Researcher: The target is a dehydrogenase from Simiduia, possibly just one domain of it: MSQPTTYLQHHIALINELISVAEKLLAMNTLREPQQEALYEQLQQLAKADADEDFYVLGQSILVKIVAAWPQLTPNISRDLFWFFGGDCLQYMPDEEIANYQALDEARHVADSADQPFDIATEKAKIFGLH

The starting design is this nanobody: EVQLVESGGGLVQPGGSLRLSCAASGFFIHKWFMSWVRQAPGKGLEWVSYISHGGFETNYADSVKGRFTISRDNSKNTLYLQMNSLRAEDTASYYCARHRGSGTTPYVWGQGTLVTVSS

A model of the two together, with the target as the first chain:
Amino acid sequence: MSQPTTYLQHHIALINELISVAEKLLAMNTLREPQQEALYEQLQQLAKADADEDFYVLGQSILVKIVAAWPQLTPNISRDLFWFFGGDCLQYMPDEEIANYQALDEARHVADSADQPFDIATEKAKIFGLH
Amino acid sequence: EVQLVESGGGLVQPGGSLRLSCAASGFFIHKWFMSWVRQAPGKGLEWVSYISHGGFETNYADSVKGRFTISRDNSKNTLYLQMNSLRAEDTASYYCARHRGSGTTPYVWGQGTLVTVSS
């Protein structure tokens, strides 16, 4: 079984999990809403995109639109994704949660600077579990 | 601690140029919408420019459009304001600010840097 090994791969995997849920919701819905269909397609394109500066703005915009227009999908958006894309997504995050993700990013920066691996799951348990 | 420190202000003649810097610590600027705000002596705050967290969307007050450019360098965690063709009415203390999101008021800003445009 392959696991995400990079920070980017971790978040792409989370996007693909969200896409899987979106597919199930659309398949179960006898009335297809055009906006939800469009957001599903946008998520699919996001998962295939190069991670340049447009990627983060696009991802932020897609997630904000899901929160506004697709309440059945919204609970399935990982908190990691809100932090990963940033910008307007940060409006959905309490200050304490932002502080935890900031600390996680600081730990990642230290590891990267030391050319050391960074295990997201282990570090999240350490940092977030200290509440 | 979250901190923003502006620098690069000074005395400049009309028509001149300055580049302001805003060094951030305690957070990464690439996650946040950032802006420049100024306050002329005896006046209220005036929004100057903002830049989206990704850096692609920039907006400017009509009074500075075409003369000022906002930018960011994420590797240095620093926001910039390039000011060209300066005029006397640009005289102000300039502050950088962090926003929770687009269209919100700033909730973190620095102590400012003074720009004086005078003959």
């Amino acid at each position: 079984m392959s696991q995400p090994t990079t920070y980017l791969q971790h978040h792409i995997a989370l996007i693909n999990e969200l896409i899987s849920v979106a597919e199930k919701l659309l398949a179960m819905n006898t009335l297809r809403e055009p906006q939800q269909e469009a957001l599903y397609e946008q998520l699919q394109q996001l998962a295939k995109a190069d991670a340049d500066e447009d990627f983060y703005v696009l991802g932020q915009s897609i997630l904000v639109k899901i929160v506004a227009a697709w309440p059945q999908l919204t609970p399935n958006i990982s908190r990691d994704l809100f932090w990963f894309f940033g910008g307007d997504c940060l409006q959905y995050m309490p200050d304490e949660e932002i502080a935890n993700y900031q600390a996680l990013d600081e730990a990642r920066h230290v590891a990267d600077s030391a050319d050391q691996p960074f295990d997201i799951a282990t570090e999240k348990a350490k940092i977030f579990g200290l509440h | 601690e979250v901190q923003l420190v502006e620098s690069g202000g000074g005395l400049v003649q009309p028509g001149g140029s300055l580049r302001l810097s805003c060094a951030a610590s305690g957070f990464f600027i690439h996650k946040w919408f950032m802006s420049w705000v100024r306050q002329a002596p005896g006046k209220g705050l005036e929004w100057v420019s903002y830049i989206s967290h990704g850096g692609f969307e920039t907006n400017y007050a009509d009074s500075v459009k075409g003369r000022f450019t906002i930018s960011r360098d994420n590797s240095k965690n620093t926001l910039y304001l390039q000011m060209n063709s300066l005029r006397a009415e640009d005289t102000a203390s300039y502050y950088c600010a962090r926003h929770r999101g687009s269209g919100t008021t700033p909730y973190v800003w620095g102590q400012g840097t003074l720009v004086t445009v005078s003959s």

How does it sit?

Modeller: Every structure and outcome here is a computational prediction, with no assay behind it. Numbering is sequential along each chain, without an antibody scheme. The nanobody lies across a mostly helical surface. CDR1 reaches from the target's W83 to H109, with binder W32 against target L90 and I98. CDR2 sits by target V57 and Q60, and CDR3 meets the target's acidic D88 and D95.

Researcher: Binder F33 rests on target G87 and D88. Binder R100 touches target Q91, hydrogen-bonds to the M93 backbone and forms a salt bridge with D95. Tell me what F33Y+R100H does to predicted affinity.

Modeller: It lowers it sharply, leaving no reliable pose. Histidine is shorter and mostly uncharged, so it may lose the salt bridge, but this mutant cannot separate the swaps.

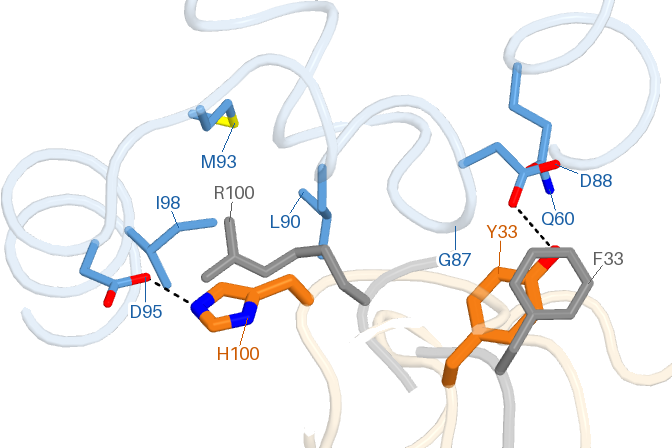
F33Y+R100H near target G87, D88 and D95, with old side chains gray, new ones orange and target residues blue. Dashes in these pictures mark polar contacts in a single prediction; the discussion ignores those that don't recur across predictions.

Researcher: Consider F28I, where the binder's ring lies on target Q102, D105, E106 and H109. Does it raise, lower or preserve predicted binding?

Modeller: It lowers it greatly, and the binder has no dependable placement. A branched side chain probably cannot cover that helix face as a flat ring does.

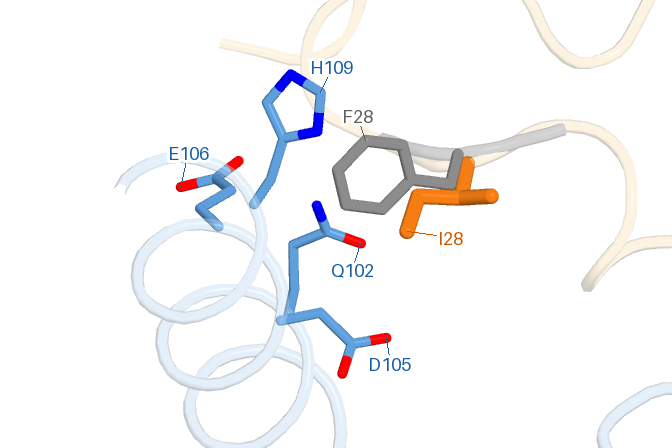
F28I, overlaid on the parent's pose, beside target Q102, D105, E106 and H109.

Researcher: Binder H53 touches target V57, Q60, G86 and G87 and hydrogen-bonds to the F85 backbone. Is H53L+R100T, which also replaces the arginine paired with target D95, predicted better, worse or the same?

Modeller: Worse, with an uncertain pose. Leucine cannot make that hydrogen bond, nor threonine the salt bridge, so either could be responsible.

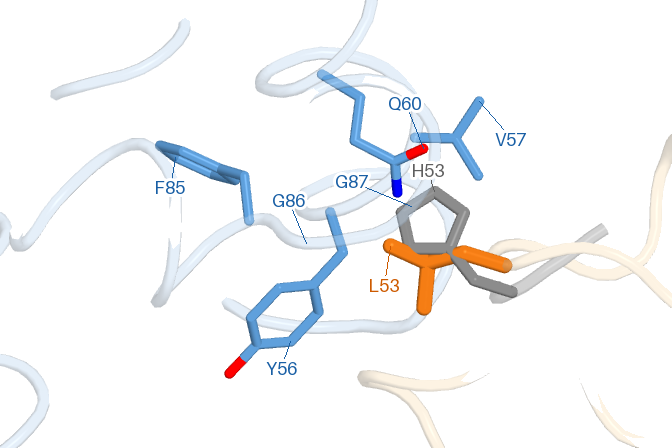
H53L near target V57, Q60 and F85.

Researcher: Binder F56 leans on target D54, and F28 on the Q102 to H109 helix. Can I order F28V+F56I without expecting to lose binding?

Modeller: No, predicted binding drops steeply and no convincing pose emerges. Losing the ring at 28 may be enough, as with isoleucine, so F56I is hard to judge.

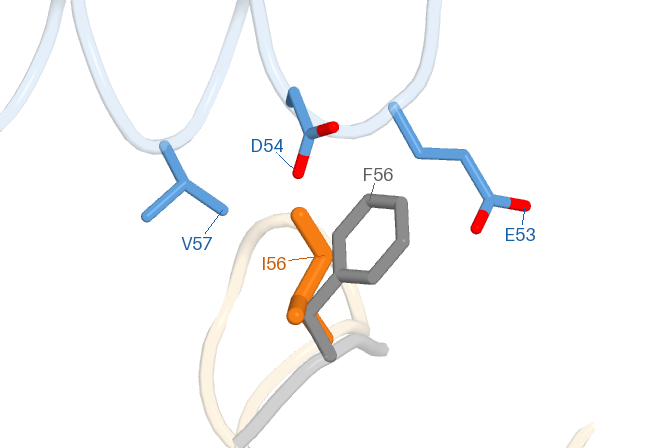
F56I, overlaid on the parent's pose, near target E53, D54 and V57.

Researcher: Binder G54 only grazes target E53 and V57, while F33 covers target G87 and D88. What is the predicted net effect of F33K+G54N?

Modeller: A large loss, without a settled pose. Lysine might pair with an aspartate, but it gives up a flat surface against the target's glycine. The asparagine's share is unknown.

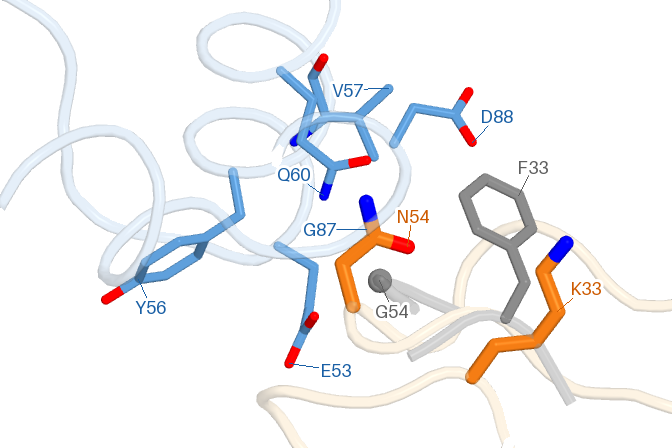
F33K+G54N near target E53, V57, G87 and D88.

Researcher: Binder K31 rests on target W83, hydrogen-bonds to the W83 and F84 backbones, and bonds main chain to main chain with G87. Tell me what K31T+F56L, also removing the ring on target D54, does to modelled affinity.

Modeller: It falls a long way, and the placement is unreliable. Threonine is probably too short to reach those backbone oxygens, though F56L may contribute.

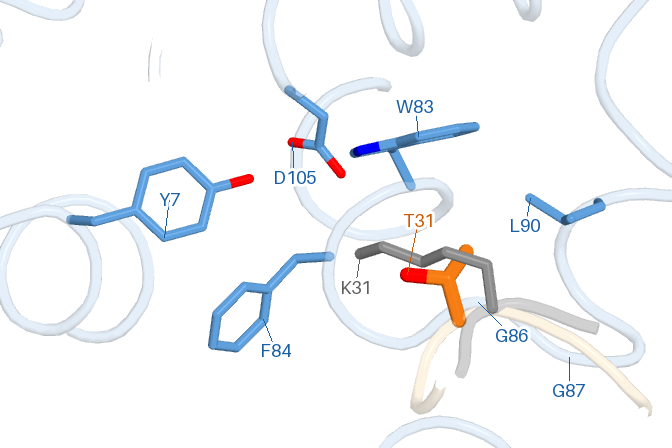
K31T near target W83, F84 and G87.

Researcher: Consider R100N+G101F. Binder R100 holds target D95, and G101 just brushes target D88 and Q91. Which way does predicted binding go?

Modeller: Far down, with no trustworthy pose. Again a mutant without a long, positive side chain at 100 suffers, which may mask whatever the phenylalanine does.

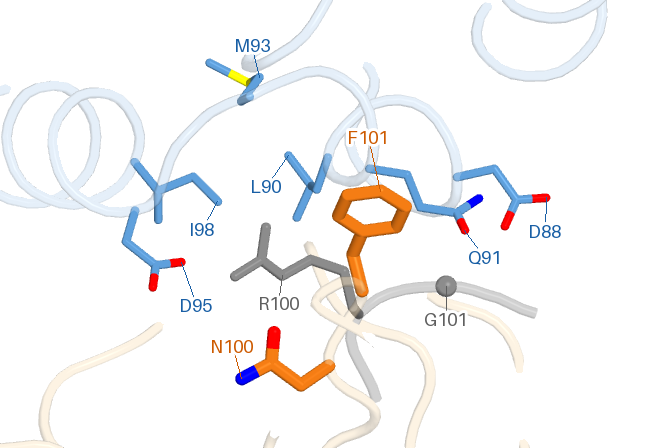
R100N+G101F, overlaid on the parent's pose, near target D88, Q91 and D95.

Researcher: F28L+F33Y changes the binder's rings on the target's Q102 to H109 helix and on its G87 and D88. Is it predicted better, worse or the same?

Modeller: Much worse, and the pose is unresolved. Leucine, isoleucine and valine at 28 all accompany large losses, suggesting that hydrophobicity alone is insufficient, though only isoleucine is isolated.

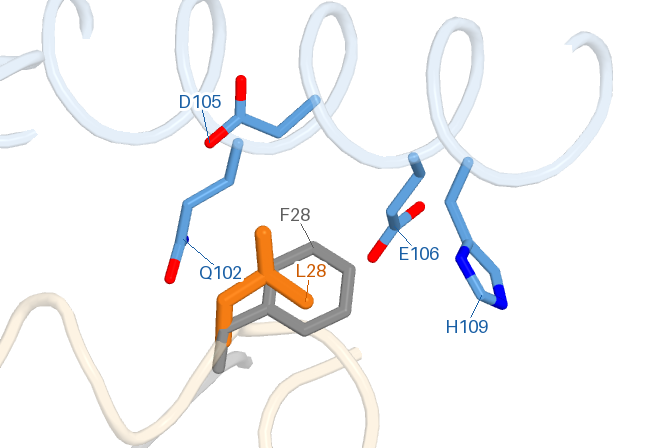
F28L beside target Q102, D105, E106 and H109.

Researcher: Can I order H53Y+F56R and expect binding to hold? It replaces the binder's histidine bonded to target F85 and its ring on target D54.

Modeller: No, a severe drop is predicted, with no clear pose. Arginine might seem suited to the nearby acids, but tyrosine may be too bulky for the histidine's niche. Neither is tested alone.

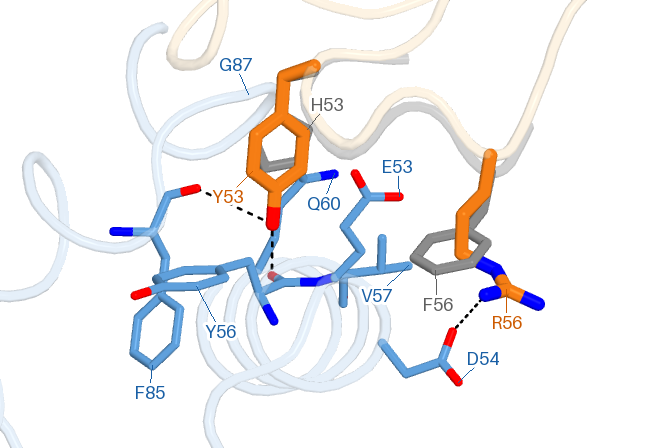
H53Y+F56R near target D54, Q60 and F85.

Researcher: What is the predicted net effect of G54T, at the binder glycine that skims target E53 and V57?

Modeller: A gain, so this becomes the parent sequence. T54 nestles against target Y56 and V57, and binder F56 picks up V57 as H53 lets it go. A small branched side chain seems to fill a gap beside that hydrophobic pair.

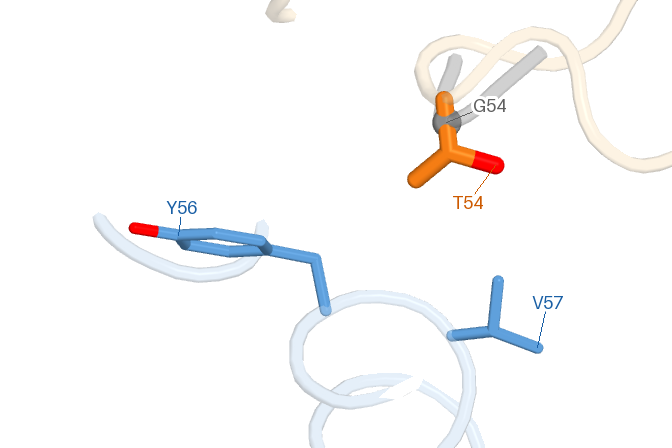
G54T beside target Y56 and V57.

Researcher: Binder F56 now touches target D54 and V57. Tell me what F56Y does to predicted affinity.

Modeller: It leaves it about unchanged, so the parent sequence stays. The tyrosine keeps target V57 and trades D54 for E53, with a hydrogen bond. That bond may merely replace ones to water.

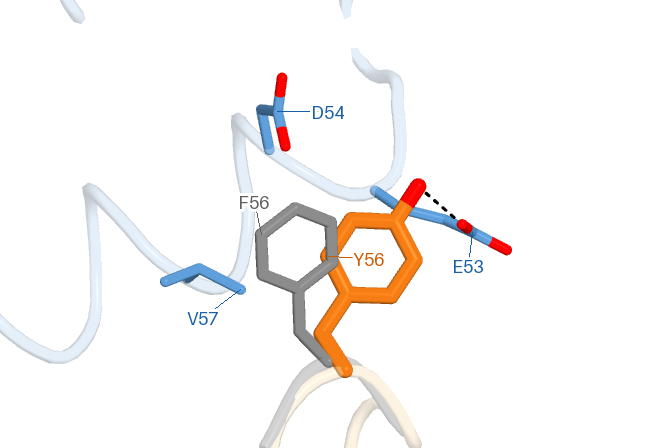
F56Y near target E53, D54 and V57.

Researcher: Consider F33Y+T54G, with binder F33 on target G87 and T54 on target Y56 and V57. Does it raise, lower or preserve modelled binding?

Modeller: It lowers it. Y33 keeps target G87 and hydrogen-bonds to Q60, but glycine scarcely reaches the target, and binder F56 loses V57. Undoing the threonine's packing is the likely cost.

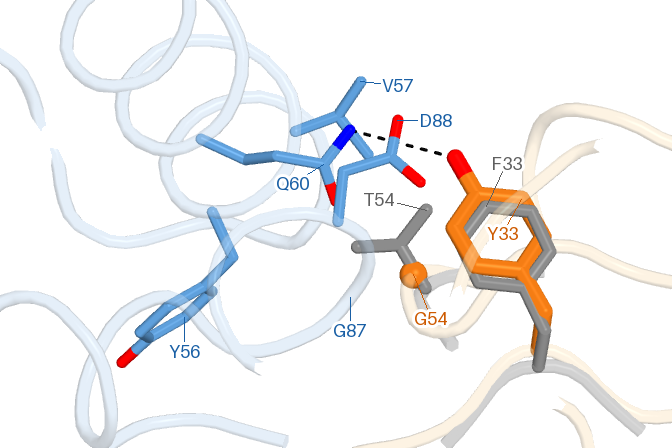
F33Y+T54G near target Y56, V57, Q60 and G87.

Researcher: Binder H30 has no lasting target contact, while R100 touches target L90 and Q91 and bonds to M93 and D95. How is H30N+R100K predicted to compare with the parent sequence?

Modeller: Better, and both swaps carry forward. K100 keeps all those contacts and adds target I98, although binder F56 leaves target D54. Lysine may fit more snugly while preserving the charge. N30 still makes no stable contact, but an indirect contribution is possible.

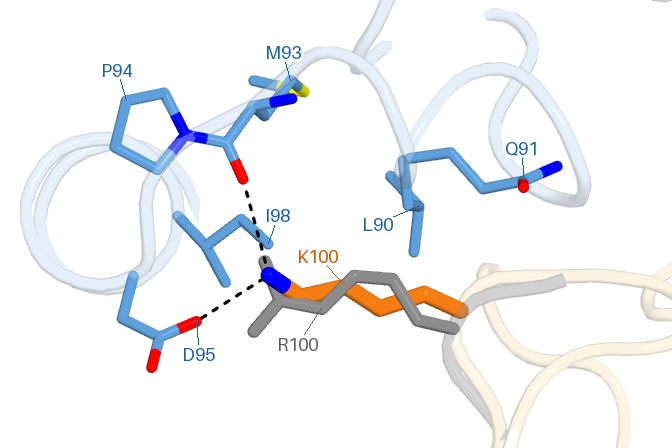
R100K near target L90, M93, D95 and I98.

Researcher: Can I order F33Y alone, on the binder ring covering target G87 and D88, without expecting a loss?

Modeller: Yes, predicted binding holds about steady, and the parent sequence stays. Tyrosine makes the same contacts, so its hydroxyl seems dispensable. That points to the accompanying swaps in the earlier F33Y losses.

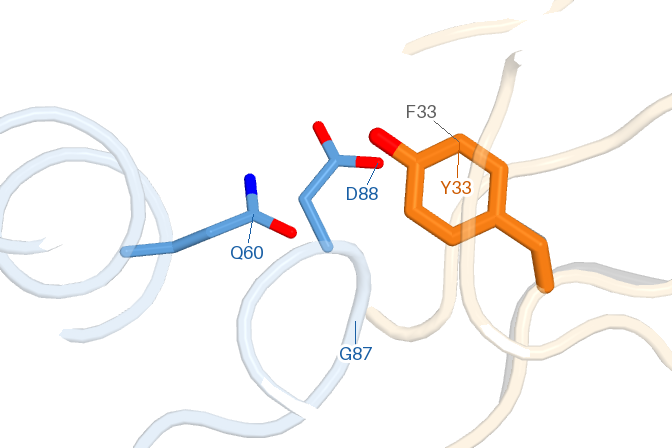
F33Y near target Q60, G87 and D88.

Researcher: What is the predicted net effect of F33Y+G101Y? Binder F33 lies on target G87 and D88, which G101 hardly reaches.

Modeller: A gain, and both join the parent sequence. Y33 keeps its contacts, and Y101 settles on target Q91, displacing binder K100 and T104 from it. K100 also loses target L90. Since F33Y alone is neutral, the gain probably comes from Y101 supplying a broad surface where glycine has none.

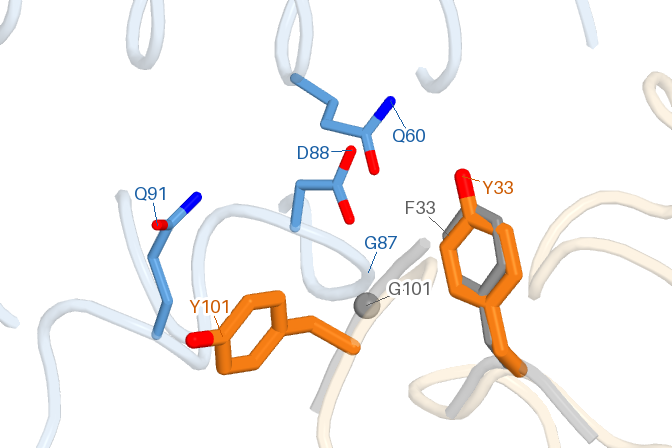
F33Y+G101Y near target G87, D88 and Q91.

Researcher: Binder T54 sits against target Y56 and V57. Tell me what T54Y does to predicted affinity.

Modeller: It lowers it sharply. The tyrosine touches target E53 and Y56 but loses V57. The space seems to suit something larger than glycine yet much smaller than an aromatic ring.

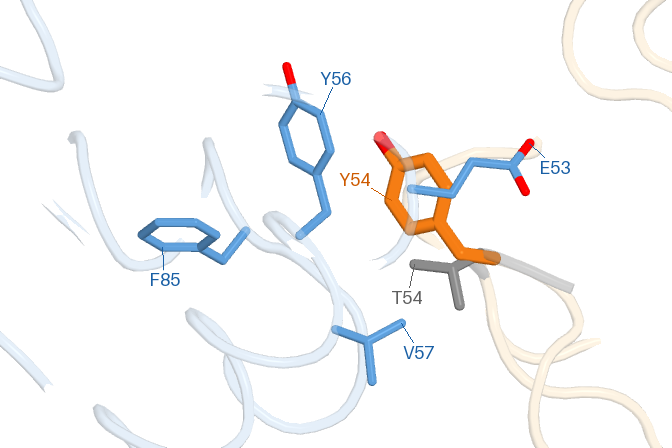
T54Y near target E53, Y56 and V57.

Researcher: Consider Y107N, where the binder's tyrosine hydrogen-bonds to target D95. Does predicted binding rise, fall or hold?

Modeller: It rises, and this becomes the parent sequence. N107 has no persistent target contact, while binder K100 regains target L90. The contacts don't really explain the gain.

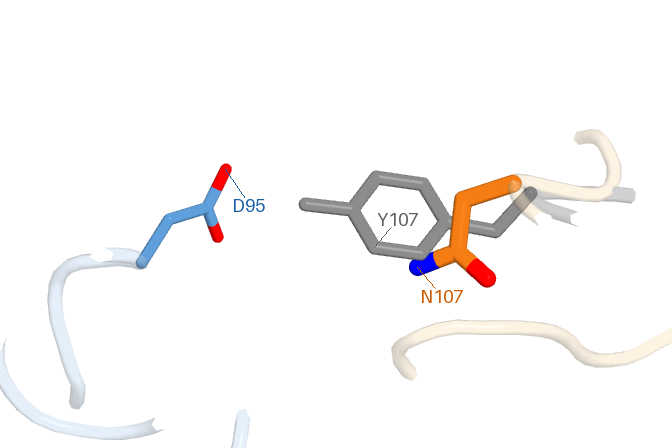
Y107N near target D95.

Researcher: Binder F27 grazes target Q102 and E106. Binder H53 touches target Q60, G86 and G87 and bonds to the F85 backbone. Is F27T+H53L predicted better, worse or the same?

Modeller: Worse. T27 gains a hydrogen bond to target Q102, but L53 keeps only G86 and G87, and binder T54 shifts from target Y56 to E53. Losing the histidine's backbone bond would fit the other losses at 53, though no mutant isolates it.

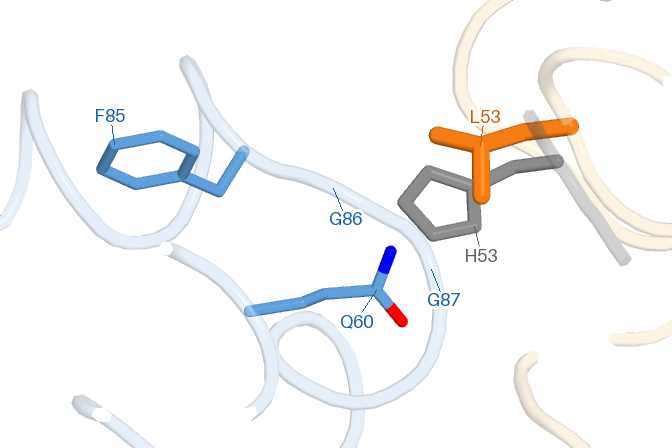
H53L near target Q60, F85, G86 and G87.

Researcher: Which design is best overall?

Modeller: The one carrying H30N+F33Y+G54T+R100K+G101Y+Y107N, predicted to bind far better than the start, with a confidently modelled interface: EVQLVESGGGLVQPGGSLRLSCAASGFFINKWYMSWVRQAPGKGLEWVSYISHTGFETNYADSVKGRFTISRDNSKNTLYLQMNSLRAEDTASYYCARHKYSGTTPNVWGQGTLVTVSS

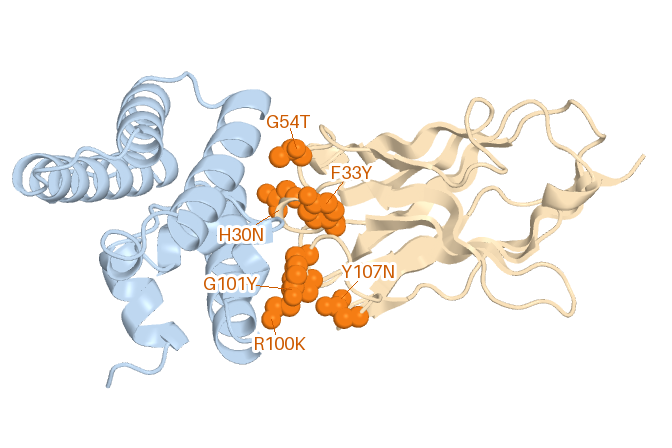
The final complex, with the target pale blue, the binder pale orange and changed side chains as orange spheres.

Researcher: What does this target want from a binder?

Modeller: In CDR1, the predictions favor phenylalanine at 28 against target D105, E106 and H109, and either phenylalanine or tyrosine at 33 over target G87 and D88. They also favor keeping K31 bonded to the target's W83 and F84 backbones, though it changes only in a pair. In CDR2, they favor H53 at the target's F85 backbone, a compact threonine at 54, and phenylalanine or tyrosine at 56 against target V57.

In CDR3, they favor a long, positive side chain at 100 for target D95, tyrosine at 101 on target Q91, and asparagine over tyrosine at 107. Binder W32 on target L90 and I98, and S102 bonded to target D88, persist but are untested.

They argue against aliphatic replacements at 28, glycine or a bulky ring at 54 and, less directly, replacing H53 or removing the charge at 100. An extra hydrogen bond is no guarantee of a predicted gain.